Target, a HEPN domain-containing protein from a Planctomycetota bacterium: MKKDVQKHLESAEDFLRESEYLYSGGFFRGTIGRAYYAMFHAATALLLHKGIERSSHHAIISAFGEYLAQPRVVDPKFHKYFIEAFTLRNDCDYLAPFAPEEAQARTTLQRAREFVATCRELCL

Starting nanobody, numbered sequentially rather than by an antibody scheme: QVQLVESGGGLVQAGGSLRLSCAASRRTDDLNSVAWFRQAPGKEREFVAKIRWDSGFTTYGDSVKGRFTISRDKGKNTVYLQMDSLKPEDTAVYYCAAYSLSNLSRDPFEADYWGQGTQVTVSS

Folding the sequences together gives this model.
């Protein structure tokens, strides 16, 4: 595994742990934000593993869809999870006051765990 | 292309109720979310409520939380805004906005599709 890929997977795991901590403390905006970053780094790692490099959130999400979800390298549900997490995090940041419910945060964290695990497995 | 058709606006006494509808013409399988915004004369457009098309999760602006309920009917490609306990400050043009799965703008006002707006007037 290339160093760049491994570093992104490690960042994804770190963001998952941070998300879990924030969730247990009732910080649901933070839970969502960290869960999104976990997905972002896992997606970046898998794309790099496939020789695809992008430098923006939009470009990573689009490339994930085009190169991984559409050809079913990953289940297409993961692209939907990624988009939903991205837009929910943006809503938390830009539609103030925007207060996500516990169920939204819990669902986003659970999806991020599955997303990261899938990306890590495909990088092996 | 999705076309949004709004209905249900009108004049109502303070304390009364209205139900707005926003019907989408087709292609609901590529929708990420639908939101309601409102704009009173001389004011900036304000977020009212958003529903995630796939998950059904809802979010509300603080000024309407507890009084307004957003819902959707996937079978009818329609989003509703039930407005209860209406106040004169709820007087505005209400717009529905739709965000496709391919829309990754961070600006929540850059929706793919907007309805024409429907007037809601709450008399004191």
């Amino acid at each position: 595994m290339k160093k760049d890929v491994q570093k992104h997977l490690e960042s994804a795991e770190d963001f998952l742990r941070e998300s879990e901590y924030l969730y247990s403390g009732g910080f649901f905006r933070g839970t969502i934000g960290r869960a999104y970053y976990a997905m972002f780094h896992a997606a970046t790692a898998l794309l790099l593993h496939k020789g695809i490099e992008r430098s923006s959130h939009h470009a990573i999400i689009s490339a994930f869809g085009e190169y991984l979800a559409q050809p079913r390298v990953v289940d297409p549900k993961f692209h939907k999870y990624f988009i939903e997490a991205f837009t929910l995090r943006n809503d938390c940041d830009y539609l103030a006051p925007f207060a996500p419910e516990e169920a939204q945060a819990r669902t986003t964290l659970q999806r991020a765990r599955e997303f990261v695990a899938t990306c890590r497995e495909l990088c092996l | 292309q999705v076309q949004l058709v709004e209905s249900g606006g009108g004049l109502v006494q303070a304390g009364g109720s209205l139900r707005l509808s926003c019907a989408a013409s087709r292609r609901t399988d590529d929708l990420n979310s639908v939101a309601w915004f409102r704009q009173a004369p001389g004011k900036e457009r304000e977020f009212v409520a958003k529903i995630r098309w796939d998950s059904g999760f809802t979010t509300y602006g603080d000024s309407v939380k507890g009084r307004f309920t957003i819902s959707r009917d996937k079978g009818k490609n329609t989003v509703y805004l039930q407005m209860d306990s209406l106040k004169p400050e709820d007087t505005a043009v209400y717009y529905c906005a739709a965000y496709s799965l391919s829309n990754l703008s961070r600006d929540p006002f850059e929706a793919d599709y907007w309805g024409q707006g429907t007037q809601v007037t709450v008399s004191s």

The site was mostly helical, centred on the target's Lys80 to Tyr94, with His58 and Ile61, the helix from Ala103 to Arg111, and the loop from Leu95 to Glu101 around it. All structures and binding effects here were computed, not measured. Each variant was compared with the baseline, the best design up to that point.

The L104Y variant, in CDR3, probably bound far less strongly. Leu104 had packed against the target's His58, Ile61, Ile83 and Phe86, whereas tyrosine yielded no reliable model of the complex. Its larger, polar-tipped ring may not have fitted this mostly hydrophobic patch.

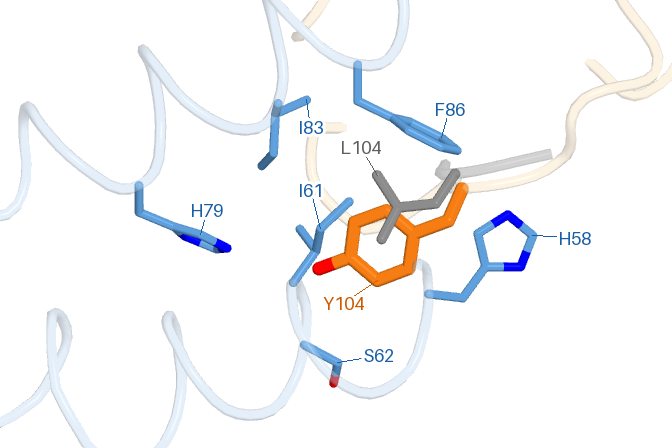
L104Y beside target His58, Ile61, Ile83 and Phe86, with the old side chain gray, the new one orange and target residues blue. Each close-up shows one of several predicted models, with close polar atoms joined by dashes; the discussion ignores those that don't recur across predictions.

In CDR2, F57L was predicted to improve binding and became the baseline. Leucine touched the same target residues as phenylalanine: Ala103, Gln104 and Thr107. The smaller side chain perhaps let its neighbours settle closer, since the binder's Thr59 and Thr58 backbone gained hydrogen bonds to target Gln104, and its Lys65 gained a salt bridge to target Glu101.

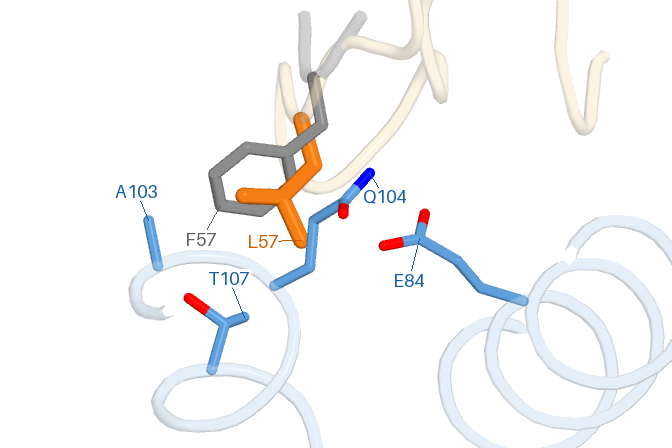
F57L with target Ala103, Gln104 and Thr107.

When D54Y was introduced in CDR2, the modelled complex was much weaker. Asp54 lay near the like charge of target Glu84 but formed a salt bridge with target Arg111. Tyrosine could not be placed with confidence, suggesting that the bridge, or the small side chain, outweighed any repulsion.

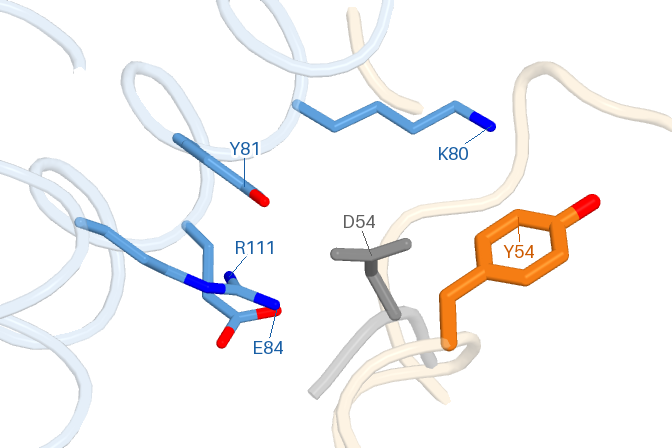
D54Y, overlaid on the earlier pose, with target Lys80, Glu84 and Arg111.

One would expect the CDR1 variant N32R to bind far more weakly than the baseline. Asn32 had rested against target Ile83 and hydrogen-bonded to target Thr87. Arginine, which left the binding mode uncertain, was possibly too long for this close contact.

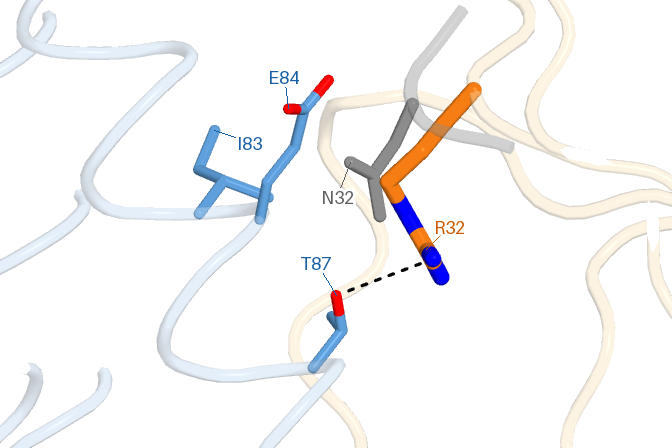
N32R with target Ile83, Glu84 and Thr87.

The L104P variant probably also bound much less strongly, with no dependable arrangement of the two proteins. Proline likely could not reach as leucine did into the target patch around Ile61 and Phe86, and may have distorted CDR3.

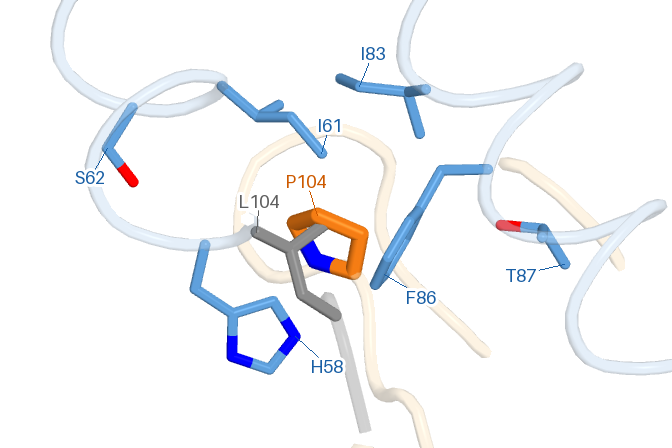
L104P with target His58, Ile61, Ile83 and Phe86.

R106S, in CDR3, made the nanobody a better predicted binder and was carried forward alongside F57L. Arg106 had packed on the target's Asn90 and Tyr94, but sat near the positive charge of target Arg89. Serine kept only the Tyr94 contact, so relief from repulsion apparently repaid the lost packing.

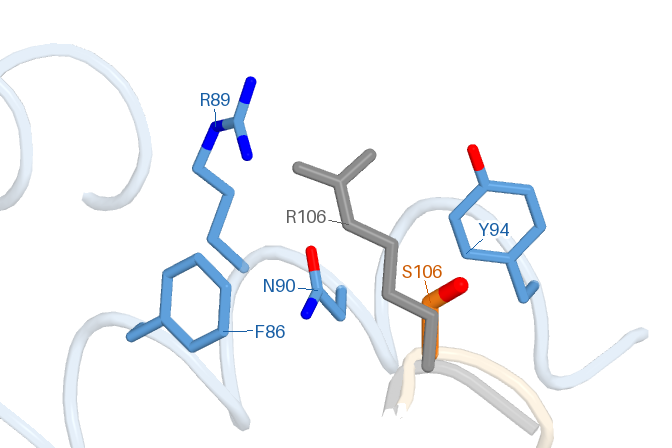
R106S with target Arg89, Asn90 and Tyr94.

With the reversion L57F, the computed complex was weaker, and leucine stayed. Position 57 again kept its partners while its surroundings changed. The binder's Asp54 traded its salt bridge with target Arg111 for one with target Lys80, Asn32 lost its packing on target Ile83, and Arg52 lost its packing on target Glu84. The ring seemed to shift how the nanobody sat.

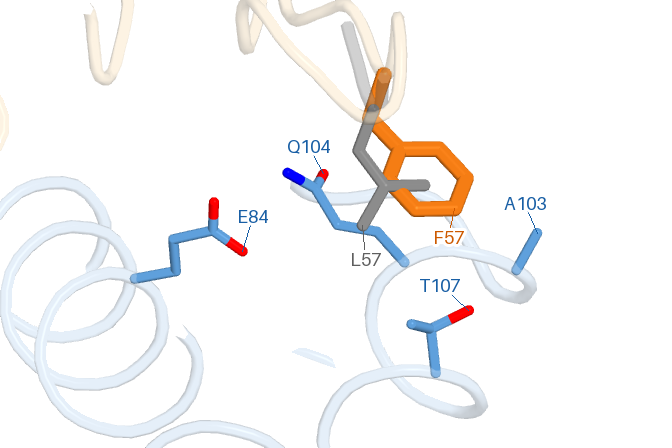
L57F with target Ala103, Gln104 and Thr107.

The CDR2 variant S55K would be expected to bind far less tightly. Ser55 had hydrogen-bonded to target Glu84 through both backbone and side chain. Lysine might have paired with that acid, yet it produced no trustworthy model, perhaps because of its length or the nearby target Arg111.

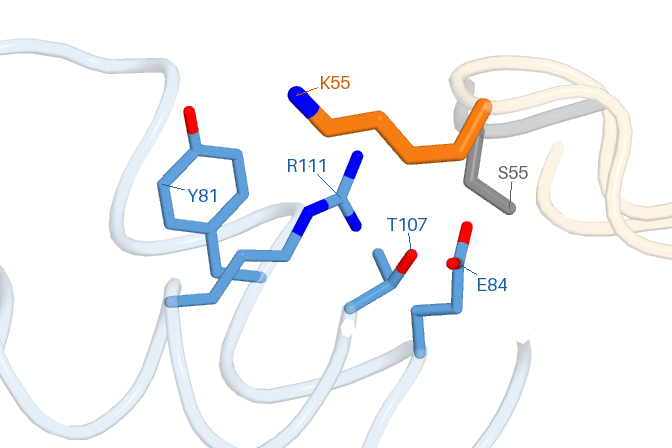
S55K, overlaid on the earlier pose, with target Glu84, Thr107 and Arg111.

The N103E variant, in CDR3, probably bound much less strongly, and its placement was unresolved. Asn103 had only grazed target Thr87, so the contacts did not explain the loss.

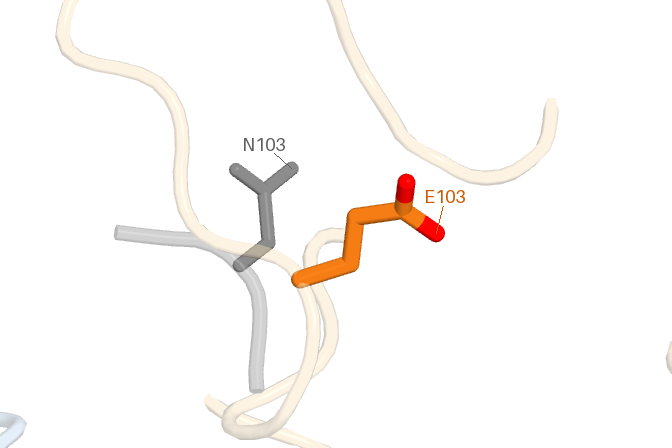
N103E, overlaid on the earlier pose, with no target residue near enough to draw.

N103Y likewise made predicted binding far worse and gave no credible complex. With both an acid and an aromatic disfavored, Asn103 may have served to shape CDR3 rather than to grip the target.

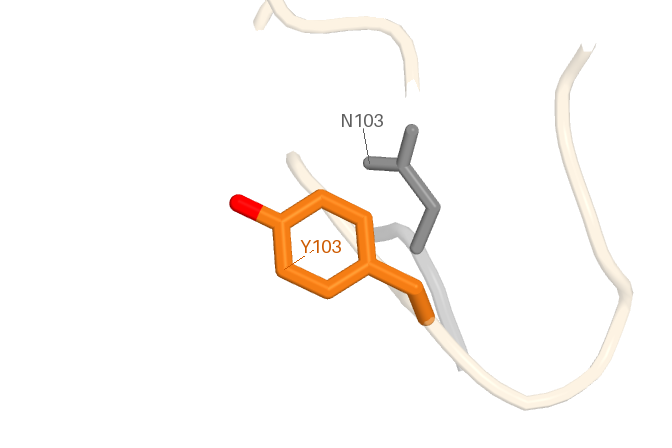
N103Y, with no target residue near enough to draw.

When D54H was introduced, the predicted complex was much weaker and its geometry uncertain. Like tyrosine, histidine replaced a small anion with a ring that could not make the salt bridge to target Arg111, which could account for both results.

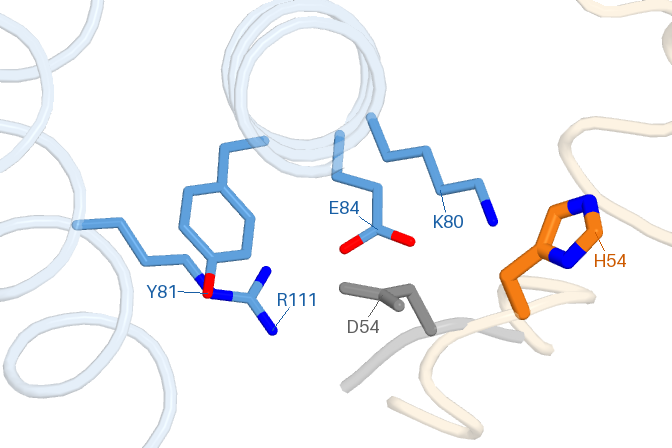
D54H with target Lys80, Glu84 and Arg111.

One would expect L101Q, in CDR3, to bind far more weakly than the baseline. Leu101 had lain against the target's Lys80 and Ile83, while glutamine gave no well-defined complex. A polar amide was presumably a poor cover for the isoleucine.

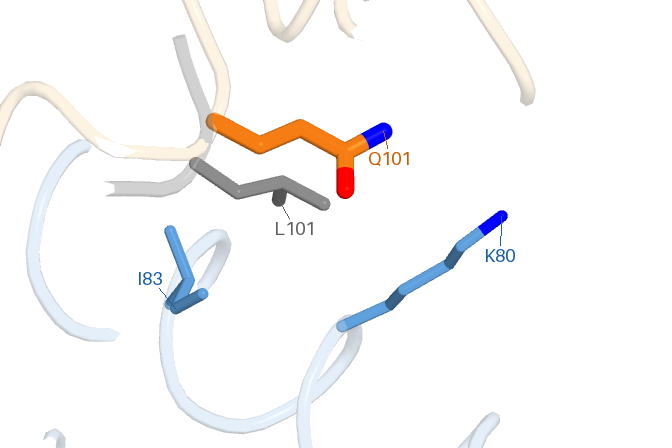
L101Q with target Lys80 and Ile83.

The CDR3 variant P108L probably bound far less strongly. Pro108 had packed on target Leu95, and although leucine was also nonpolar, no convincing model emerged. Proline's compactness or its restraint on the backbone may have mattered.

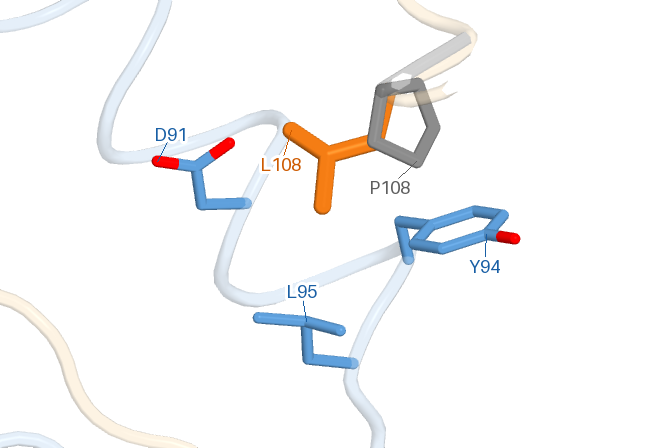
P108L with target Asp91, Tyr94 and Leu95.

N32Y made the nanobody a much poorer binder in the predictions, again without a reliable pose. As with arginine, a bulky replacement probably could not reproduce asparagine's fit against target Ile83 and its hydrogen bond to target Thr87.

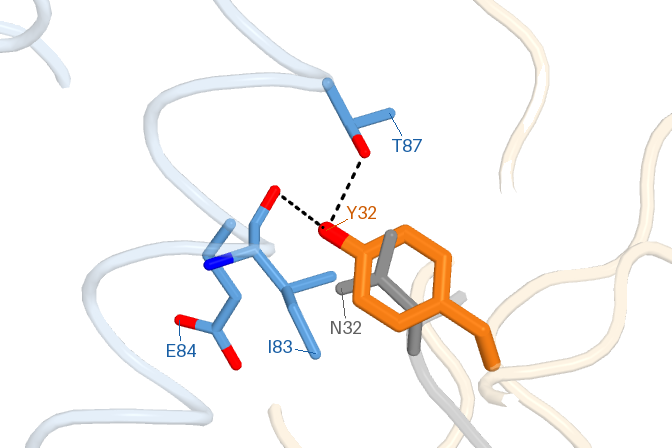
N32Y with target Ile83, Glu84 and Thr87.

With R52Y in CDR2, the modelled complex was tighter, and the mutation was kept. Arg52 had packed on the target's Glu84 and Leu88, hydrogen-bonded to its Thr87 and formed a salt bridge with its Asp91. Tyrosine lay across Glu84, Thr87 and Leu88 and hydrogen-bonded to Asp91, while the binder's Leu101 lost contact with target Lys80. The ring plausibly covered the helix better, and the binder's Lys50 still supplied a countercharge for Asp91.

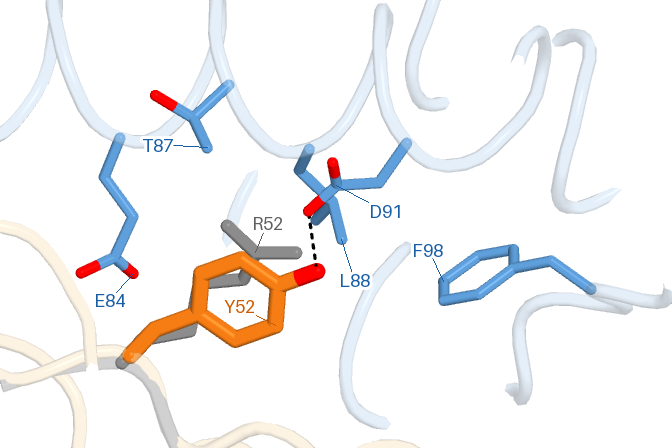
R52Y with target Glu84, Thr87, Leu88 and Asp91.

The best design combined F57L, R106S and R52Y. Its interface was modelled with confidence, and it was predicted to bind far better than the starting nanobody.

Final sequence: QVQLVESGGGLVQAGGSLRLSCAASRRTDDLNSVAWFRQAPGKEREFVAKIYWDSGLTTYGDSVKGRFTISRDKGKNTVYLQMDSLKPEDTAVYYCAAYSLSNLSSDPFEADYWGQGTQVTVSS

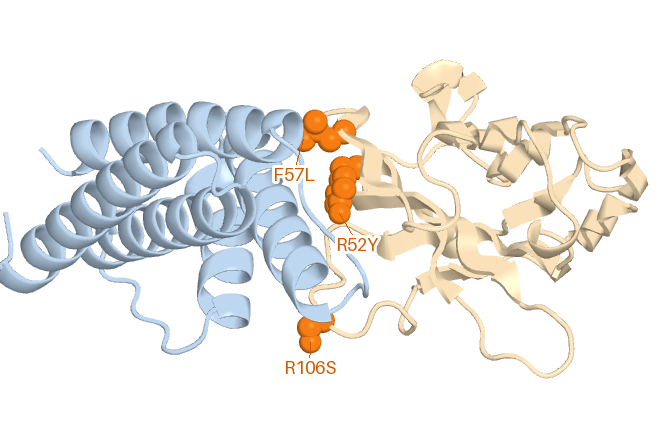
The final complex, with the target pale blue, the binder pale orange and the side chains that differ from the start as orange spheres.

Against this target, the predictions favored leucine at binder position 104 for the patch of target His58, Ile61 and Phe86, at 101 for target Ile83, and at 57 for target Ala103, Gln104 and Thr107. Along the central helix they favored short polar binder residues: Asn32 for target Thr87, Ser55 for target Glu84, and Asp54 reaching across to target Arg111. The binder's Tyr52 suited the surface from target Glu84 to Asp91, and its small, neutral Ser106 suited target Tyr94. Pro108 and Asn103 in CDR3 were best left alone. The binder's Lys50 met target Asp91, and its Phe47, Thr59 and Asp62 met target Leu95, Phe98 and Pro97, though none of these was varied.

The predictions disfavored positive charge near target Arg89, a polar residue at binder position 101, proline at 104, and added bulk at 32, 54, 55, 57, 104 or 108. Among the positions tested, only 52 benefited from an aromatic ring.